# A minibinder against a Sphingobium DUF2218 protein

The target was a DUF2218 domain-containing protein from an unclassified Sphingobium.

Target sequence: MAESHVTIATTNSRRYQSQLCKHWGHKLNVEEHETHAIVKLPQALLTMHADDDALNVHLRADEAEGLEAMKHVVTSHLDRFAFREAPFDYLWNDA

Its site was largely helical, and rich in basic and aromatic side chains. Helices supplied Arg15, Ser18, Gln19, Lys22, His23, His26, His77, Arg80 and Phe81, and a loop added Phe83 and Arg84.

The binder had 94 residues and met this surface with strands 4 to 7 and nearby loops.

Starting design: GSKKAKVEVEPFKKDGKLGFEVEVEQEGMKKVKEEVIVEDSPYVKHDGEFVIGVEIELEDDYAEVAVLIFEEDEEKSTVVEVKIPKEELLKVLQ

Predicted complex (target, then binder):
């Protein structure tokens, strides 16, 4: 079991969460709740919490290889939607 | 080479709500036409391998419509921003 999280400083956190959910909702299971969203990525479970000043991202995977692959998937998509302020400096904190 | 995209934006009104009809043309992609209501922004649509995102911001004198185009398996994306003068918005809101 492997986990990691990162906090992305942005005032556009809710917009980015919405865009990622709308994007992945096309083919993946996406659950949107009042305070967070959950996405079942191919190799990890993604949880997002949007605050006024930050987007909080958590990944949980069965394998470390899958965790690393899904980090790249998340950051590459976020950078594309956040074209006005990307790239972000992703300082992942592994568990 | 860089990809060039042509984006055309026309305001419209549907059920009392302001929206924008967005037409997107890009080399290697079929022409895409989307109707996006302001309250539904940001909007994300899939057309084959392409992802089209539409963001709408209403300013005092214009609306800004940003169109993001990318392919799932490619790292590059295209962004085109179109400003629609307030006068054009008022024509459809009458």
């Amino acid at each position: 079991m492997a986990e990691s999280h990162v906090t992305i400083a942005t005032t556009n956190s809710r917009r980015y969460q919405s865009q990622l959910c709308k994007h992945w909702g096309h083919k993946l299971n996406v659950e949107e709740h009042e305070t967070h969203a959950i996405v079942k990525l191919p190799q990890a479970l993604l949880t997002m919490h949007a605050d006024d000043d930050a987007l909080n991202v958590h990944l949980r995977a069965d394998e470390a290889e899958g965790l690393e692959a899904m980090k790249h998937v998340v950051t590459s998509h976020l950078d594309r939607f956040a074209f006005r302020e990307a790239p972000f400096d992703y300082l992942w904190n592994d568990a | 080479g860089s990809k060039k995209a042509k984006v055309e934006v026309e305001p419209f009104k549907k059920d009392g709500k302001l929206g924008f009809e967005v037409e997107v043309e890009q080399e290697g992609m079929k022409k895409v036409k989307e109707e996006v209501i302001v309250e539904d922004s940001p909007y994300v649509k899939h057309d084959g391998e392409f992802v089209i995102g539409v963001e709408i911001e209403l300013e005092d004198d214009y609306a800004e419509v940003a169109v993001l185009i990318f392919e799932e398996d490619e790292e590059k994306s295209t962004v085109v921003e179109v400003k629609i003068p307030k006068e054009e918005l008022l024509k459809v809101l009458q």

All structures and binding effects described here were predicted by computation, and none was measured in an experiment.

## The binder's strands and the target's helices

The binder mutation Val44→Ala was computed to be strongly unfavorable relative to the starting design. On strand 4, valine had rested against the target's Lys22 and His23, whereas the alanine mutant had no reliable bound arrangement. Removing two methyl groups probably left too little side chain to fill that space.

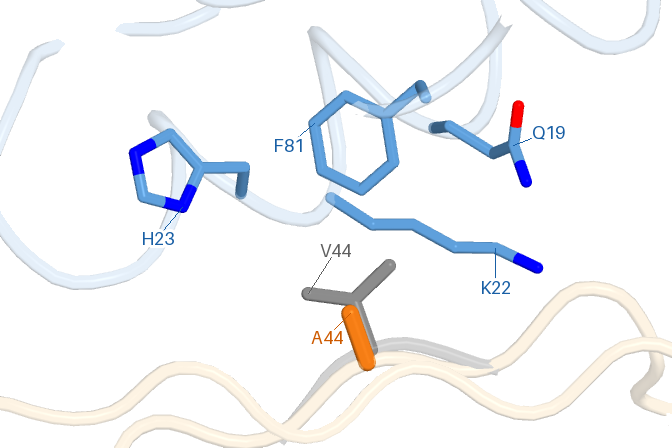
Val44→Ala, overlaid on the earlier pose, with the old side chain gray, the new one orange, and target Gln19, Lys22, His23 and Phe81 blue. Only one of the repeated predictions is pictured each time, with dashes for its possible hydrogen bonds; the discussion ignores those that don't recur across predictions.

Phe70→Leu also ranked far lower than the start. The ring, on strand 6, had lain among the target's His23, His77, Arg80 and Phe81. With leucine the binder's placement became uncertain, suggesting that this aromatic patch needed a broad, flat partner.

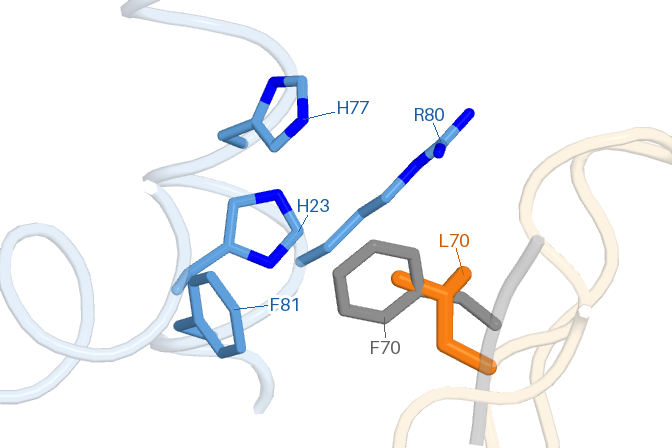
Phe70→Leu among target His23, His77, Arg80 and Phe81.

With Tyr43→Trp/Leu68→Met, predicted binding was greatly reduced. Tyr43 on strand 4 had only grazed target Lys22, while Leu68 on strand 6 had leaned on target Phe81. No dependable complex emerged, and either the larger ring or the more flexible methionine could have been responsible.

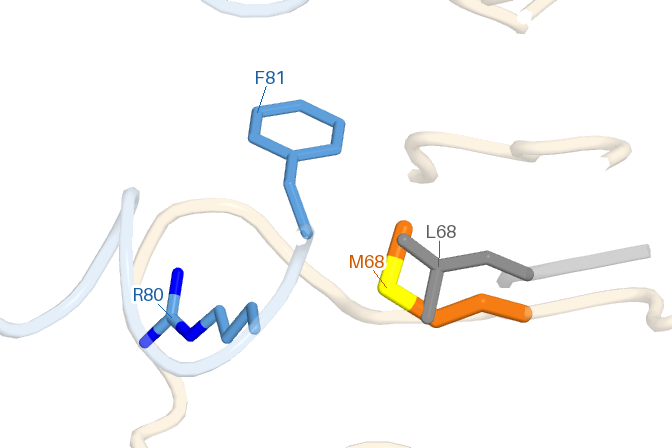
Leu68→Met beside target Arg80 and Phe81.

The single mutant Leu68→Arg was far inferior by the score. Its binding geometry was unresolved, but it probably suffered from exchanging a nonpolar partner for target Phe81 for a positive charge near target Arg80.

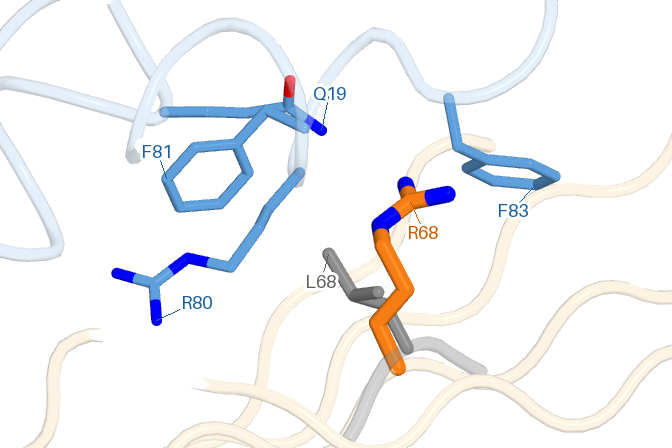
Leu68→Arg with target Gln19, Arg80, Phe81 and Phe83.

Tyr43→Gln/Glu71→Asp was predicted to bind much more weakly. Glu71 on strand 6 had made a backbone hydrogen bond to target Arg80, which aspartate could in principle keep, and Tyr43 had hardly engaged the target. These contacts did not explain why the mutant lacked a credible pose.

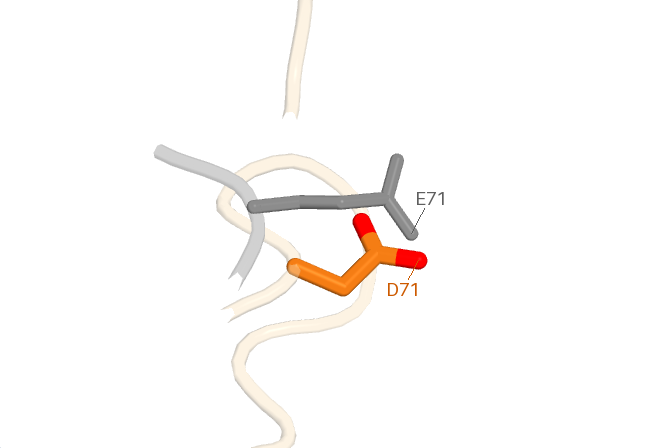
Glu71→Asp, overlaid on the earlier pose, with no target residue close enough to draw.

Glu55→Pro ranked far below the start. From strand 5, glutamate had formed salt bridges with the target's Arg15 and Arg84 and a hydrogen bond with its Gln19. The mutant could not be placed reliably. Proline lacks both a polar side chain and the backbone NH used in strand pairing, so it may have disturbed the sheet as well as the interface.

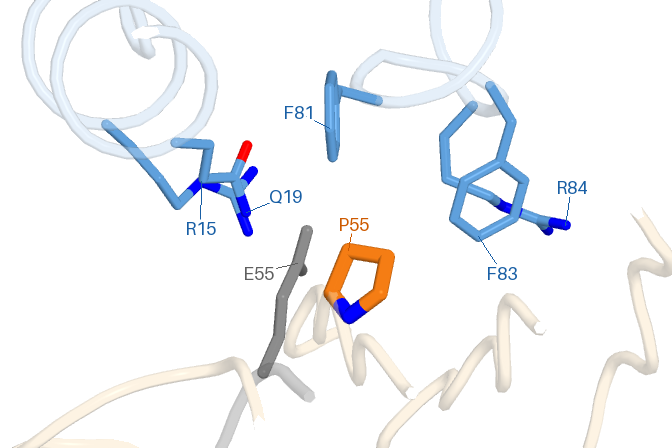
Glu55→Pro with target Arg15, Gln19, Phe81, Phe83 and Arg84.

## The binder's loops and the surroundings of target His23

Ser41→Thr improved predicted binding. Both side chains, in the loop before strand 4, only brushed target Lys22. Elsewhere, binder Glu55 lost its salt bridge to target Arg15, and binder Ser77 its contact with target Arg80. The contacts did not account for the gain, although the branched threonine may have steadied the loop. This mutant became the best design so far and the basis for further mutations.

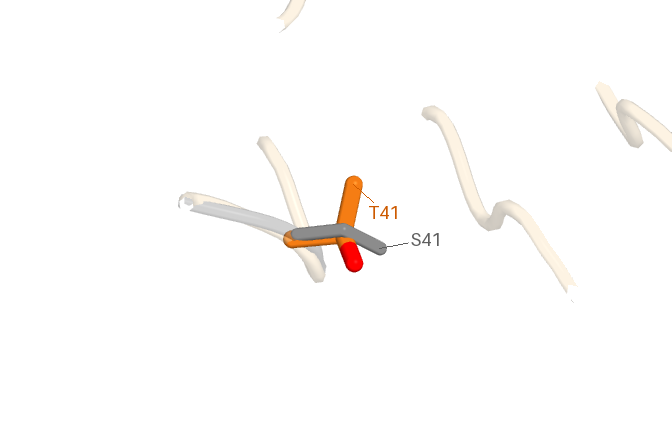
Ser41→Thr, with no target residue near enough to show.

Against the Thr41 design, Val51→Asp was computed to be highly unfavorable. Valine on strand 5 had sat against target His23, and aspartate gave no trustworthy complex. Stripping water from a carboxylate at this packing position was probably too costly, even on a basic target.

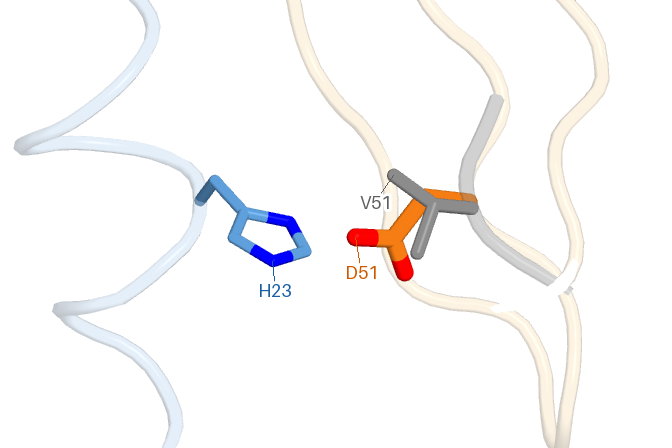
Val51→Asp next to target His23.

Predicted binding fell sharply with Ala66→Phe/Glu72→Arg. Ala66 on strand 6 had skimmed the target's Phe83 and Arg84, and the loop residue Glu72 had hydrogen-bonded to its His23 and His77. The new arrangement was uncertain, and crowding, charge reversal or both could have done the damage.

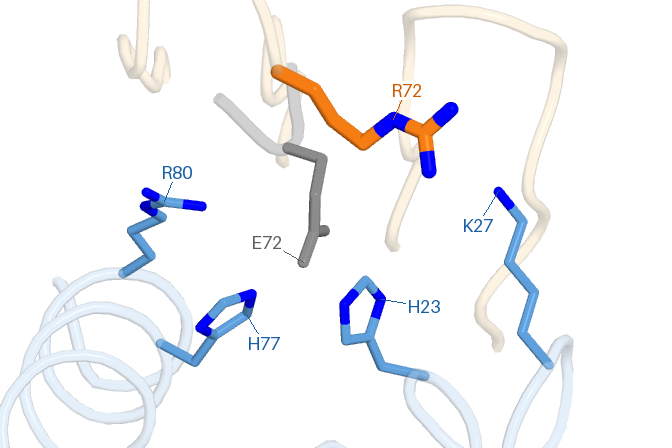
Glu72→Arg, overlaid on the earlier pose, with target His23, Lys27, His77 and Arg80.

Pro42→Trp ranked much lower than the best design so far. This loop proline had touched the target's Arg15 and Gln19 and made a backbone hydrogen bond to its Lys22. Tryptophan kept the packing and reached target Ser18, but the hydrogen bond disappeared. Binder Glu55 also traded packing against target Arg15 for a salt bridge. The loop shape imposed by proline may have mattered more than added surface.

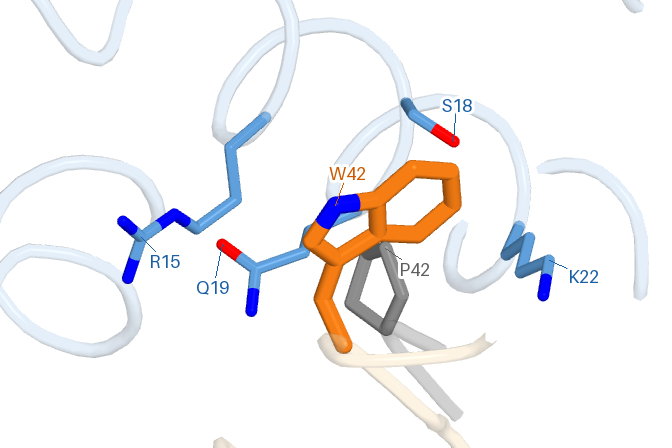
Pro42→Trp with target Arg15, Ser18, Gln19 and Lys22.

By the score, Val44→His was far inferior. Valine's fit against target Lys22 and His23 gave way to an ill-defined complex. Since both the smaller alanine and the larger, polar histidine fared badly, the position appeared to favor a compact, branched hydrophobic residue.

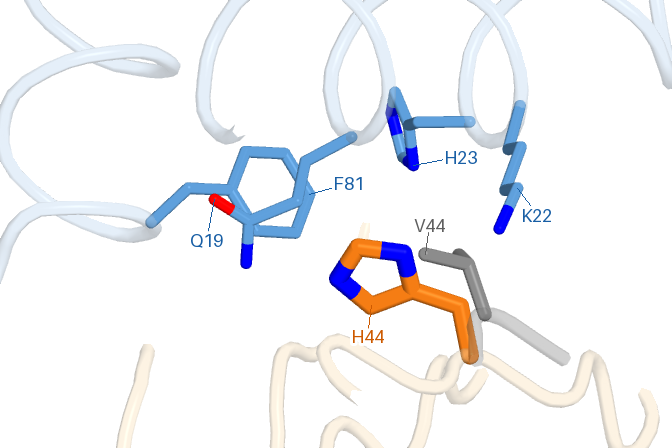
Val44→His among target Gln19, Lys22, His23 and Phe81.

Glu72→Ala greatly reduced predicted binding. The hydrogen bonds to target His23 and His77 vanished, leaving alanine in marginal contact with target Arg80, and binder Val51 lost its packing against His23. Binder Glu55 regained its salt bridge to target Arg15, but this did not compensate. The carboxylate therefore seemed to anchor the loop to the histidine pair.

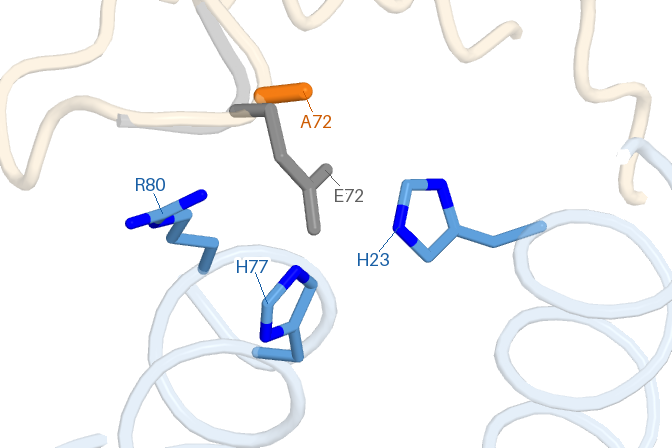
Glu72→Ala near target His23, His77 and Arg80.

## The patch around target Phe81 and Phe83

Val51→Ile/Leu68→Tyr was predicted to bind far more weakly. Both mutations enlarged side chains that already met the target, at His23 and Phe81 respectively, and no convincing pose remained. Overpacking was plausible, but could not be assigned to either position.

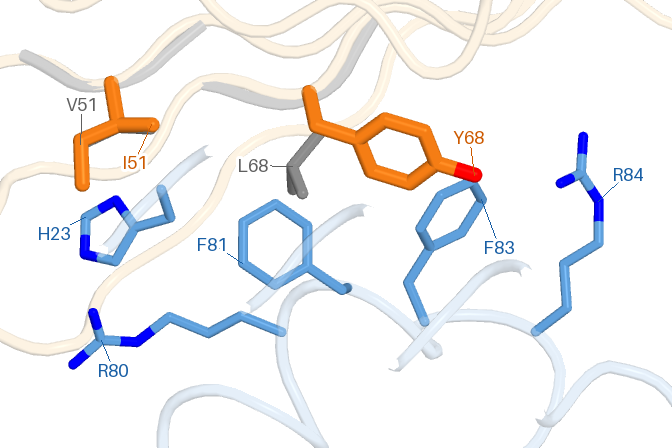
Val51→Ile/Leu68→Tyr, overlaid on the earlier pose, with target His23, Arg80, Phe81, Phe83 and Arg84.

Leu68→Ala/Glu74→Lys was computed to be very unfavorable. Alanine shortened the side chain that had reached target Phe81. Lysine put a positive charge at a loop position whose backbone had hydrogen-bonded to target Arg80. With the complex poorly defined, a cavity and charge repulsion were both possible causes.

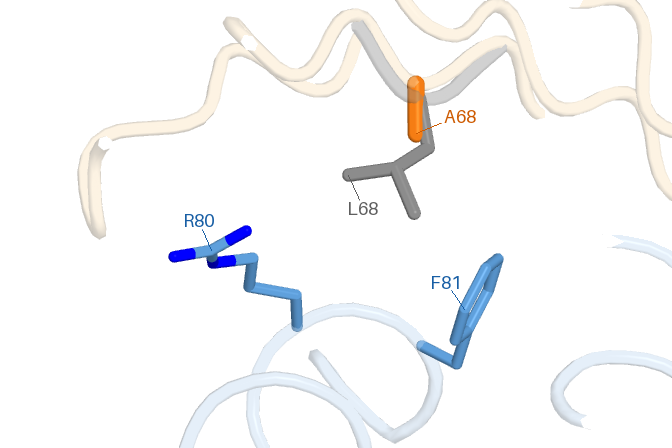
Leu68→Ala, overlaid on the earlier pose, beside target Arg80 and Phe81.

The mutant Leu68→Trp/Phe70→Tyr ranked far lower. The original pair had shared target Phe81, with Phe70 also meeting target His23 and Arg80. The replacements gave no secure placement, perhaps because the patch could not accommodate an indole, an extra hydroxyl, or both.

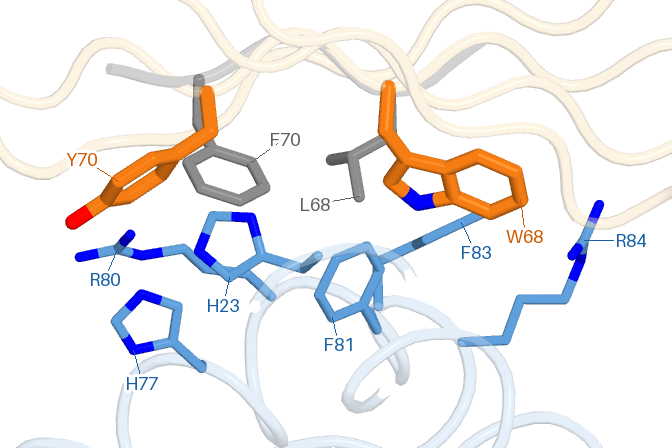
Leu68→Trp/Phe70→Tyr, overlaid on the earlier pose, with target His23, His77, Arg80, Phe81, Phe83 and Arg84.

Leu68→His alone brought a large reduction in predicted binding. No well-defined interface replaced the one in which leucine met target Phe81. Like arginine earlier, histidine probably brought too much polarity to a hydrophobic contact.

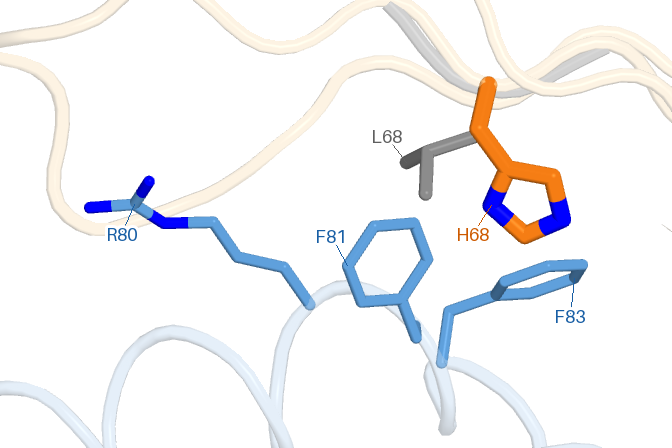
Leu68→His, overlaid on the earlier pose, near target Arg80, Phe81 and Phe83.

Ala66→Glu was far inferior by the score. Alanine had scarcely reached target Phe83 and Arg84, and although glutamate might have paired with that arginine, the mutant had no dependable pose. Limited room or repulsion from the binder's other acidic residues may have outweighed any attraction.

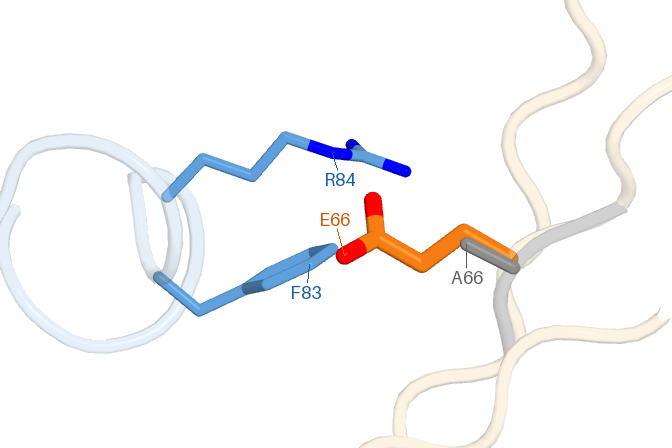
Ala66→Glu, overlaid on the earlier pose, beside target Phe83 and Arg84.

## The polar region around target Arg15 and Arg84

Glu57→Asp was predicted to bind more tightly than the Thr41 design. The shorter side chain on strand 5 kept its salt bridge to target Arg15, and binder Glu55 recovered its own bridge to that residue. Aspartate may have held the charge in a better position with less flexibility. The recovered bridge was an uncertain explanation, having also appeared in much poorer mutants. Asp57 was carried forward with Thr41.

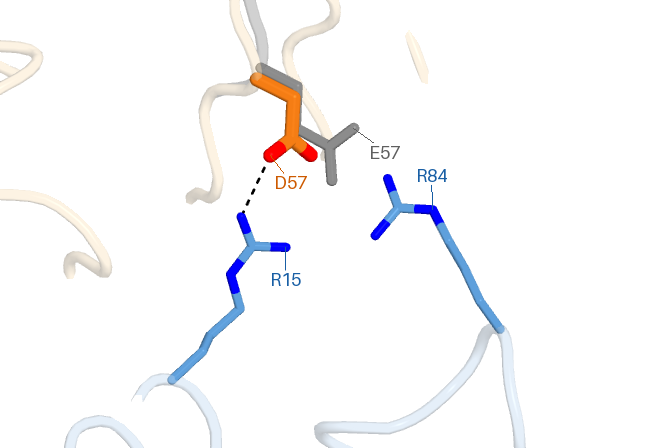
Glu57→Asp with target Arg15 and Arg84.

On that background, Lys45→Leu/Glu55→Gln ranked higher, and both mutations were kept. Position 45 on strand 4 had no persistent target contact before or after. Gln55 gave up the salt bridges to target Arg15 and Arg84, but retained packing against the target's Arg15 and Phe83 and the hydrogen bond to its Gln19.

Elsewhere, binder Val44 gained contact with target Gln19 and Phe81, and binder Ile56 formed a backbone hydrogen bond to target Arg15, while binder Phe70 lost contact with target His23. The sheet may have settled differently against the helices, but neither mutation was tested alone, so the credit could not be divided.

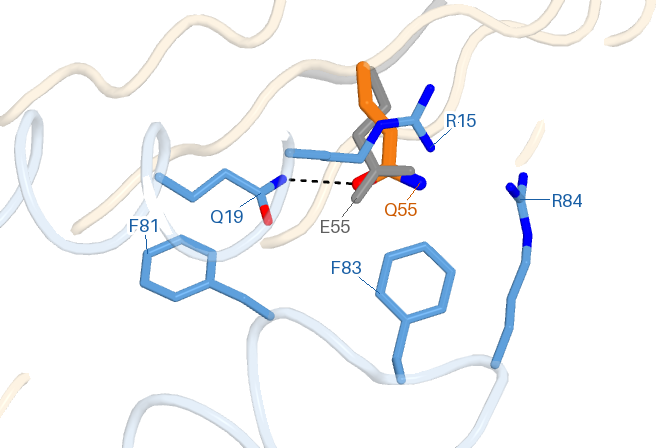
Glu55→Gln with target Arg15, Gln19, Phe81, Phe83 and Arg84.

## The whole interface

The best design overall carried Ser41→Thr/Lys45→Leu/Glu55→Gln/Glu57→Asp. It ranked far higher than the start, and its interface was predicted with confidence.

Final design: GSKKAKVEVEPFKKDGKLGFEVEVEQEGMKKVKEEVIVEDTPYVLHDGEFVIGVQIDLEDDYAEVAVLIFEEDEEKSTVVEVKIPKEELLKVLQ

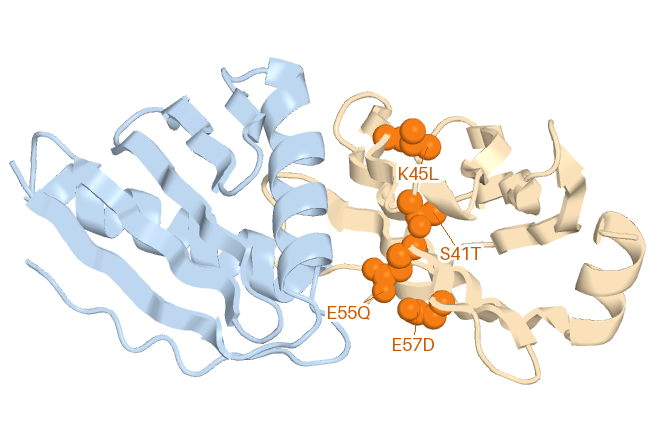
The final complex, with the target pale blue, the binder pale orange and the side chains that differ from the start as orange spheres.

The predictions favored a closely fitted nonpolar center on the binder: compact Val44 and Val51 against target His23, Leu68 against target Phe81, and aromatic Phe70 among the target's His77, Arg80 and Phe81. In the binder's loops they favored threonine at 41, proline at 42, and glutamate at 72 to hydrogen-bond with target His23 and His77.

Acidic groups met the target's arginines, with binder Asp57 bridging to Arg15 and Arg84. Binder Glu64 and Glu81 also paired with Arg84, although neither was varied. At binder position 55, a neutral side chain that still hydrogen-bonded to target Gln19 sufficed, at least alongside Leu45.

The predictions disfavored shrinking the central side chains, making them polar, or putting proline at 55 or glutamate at 66. Every double mutant that enlarged the center also fared badly. What they favored was keeping that center intact and making mostly conservative changes around it.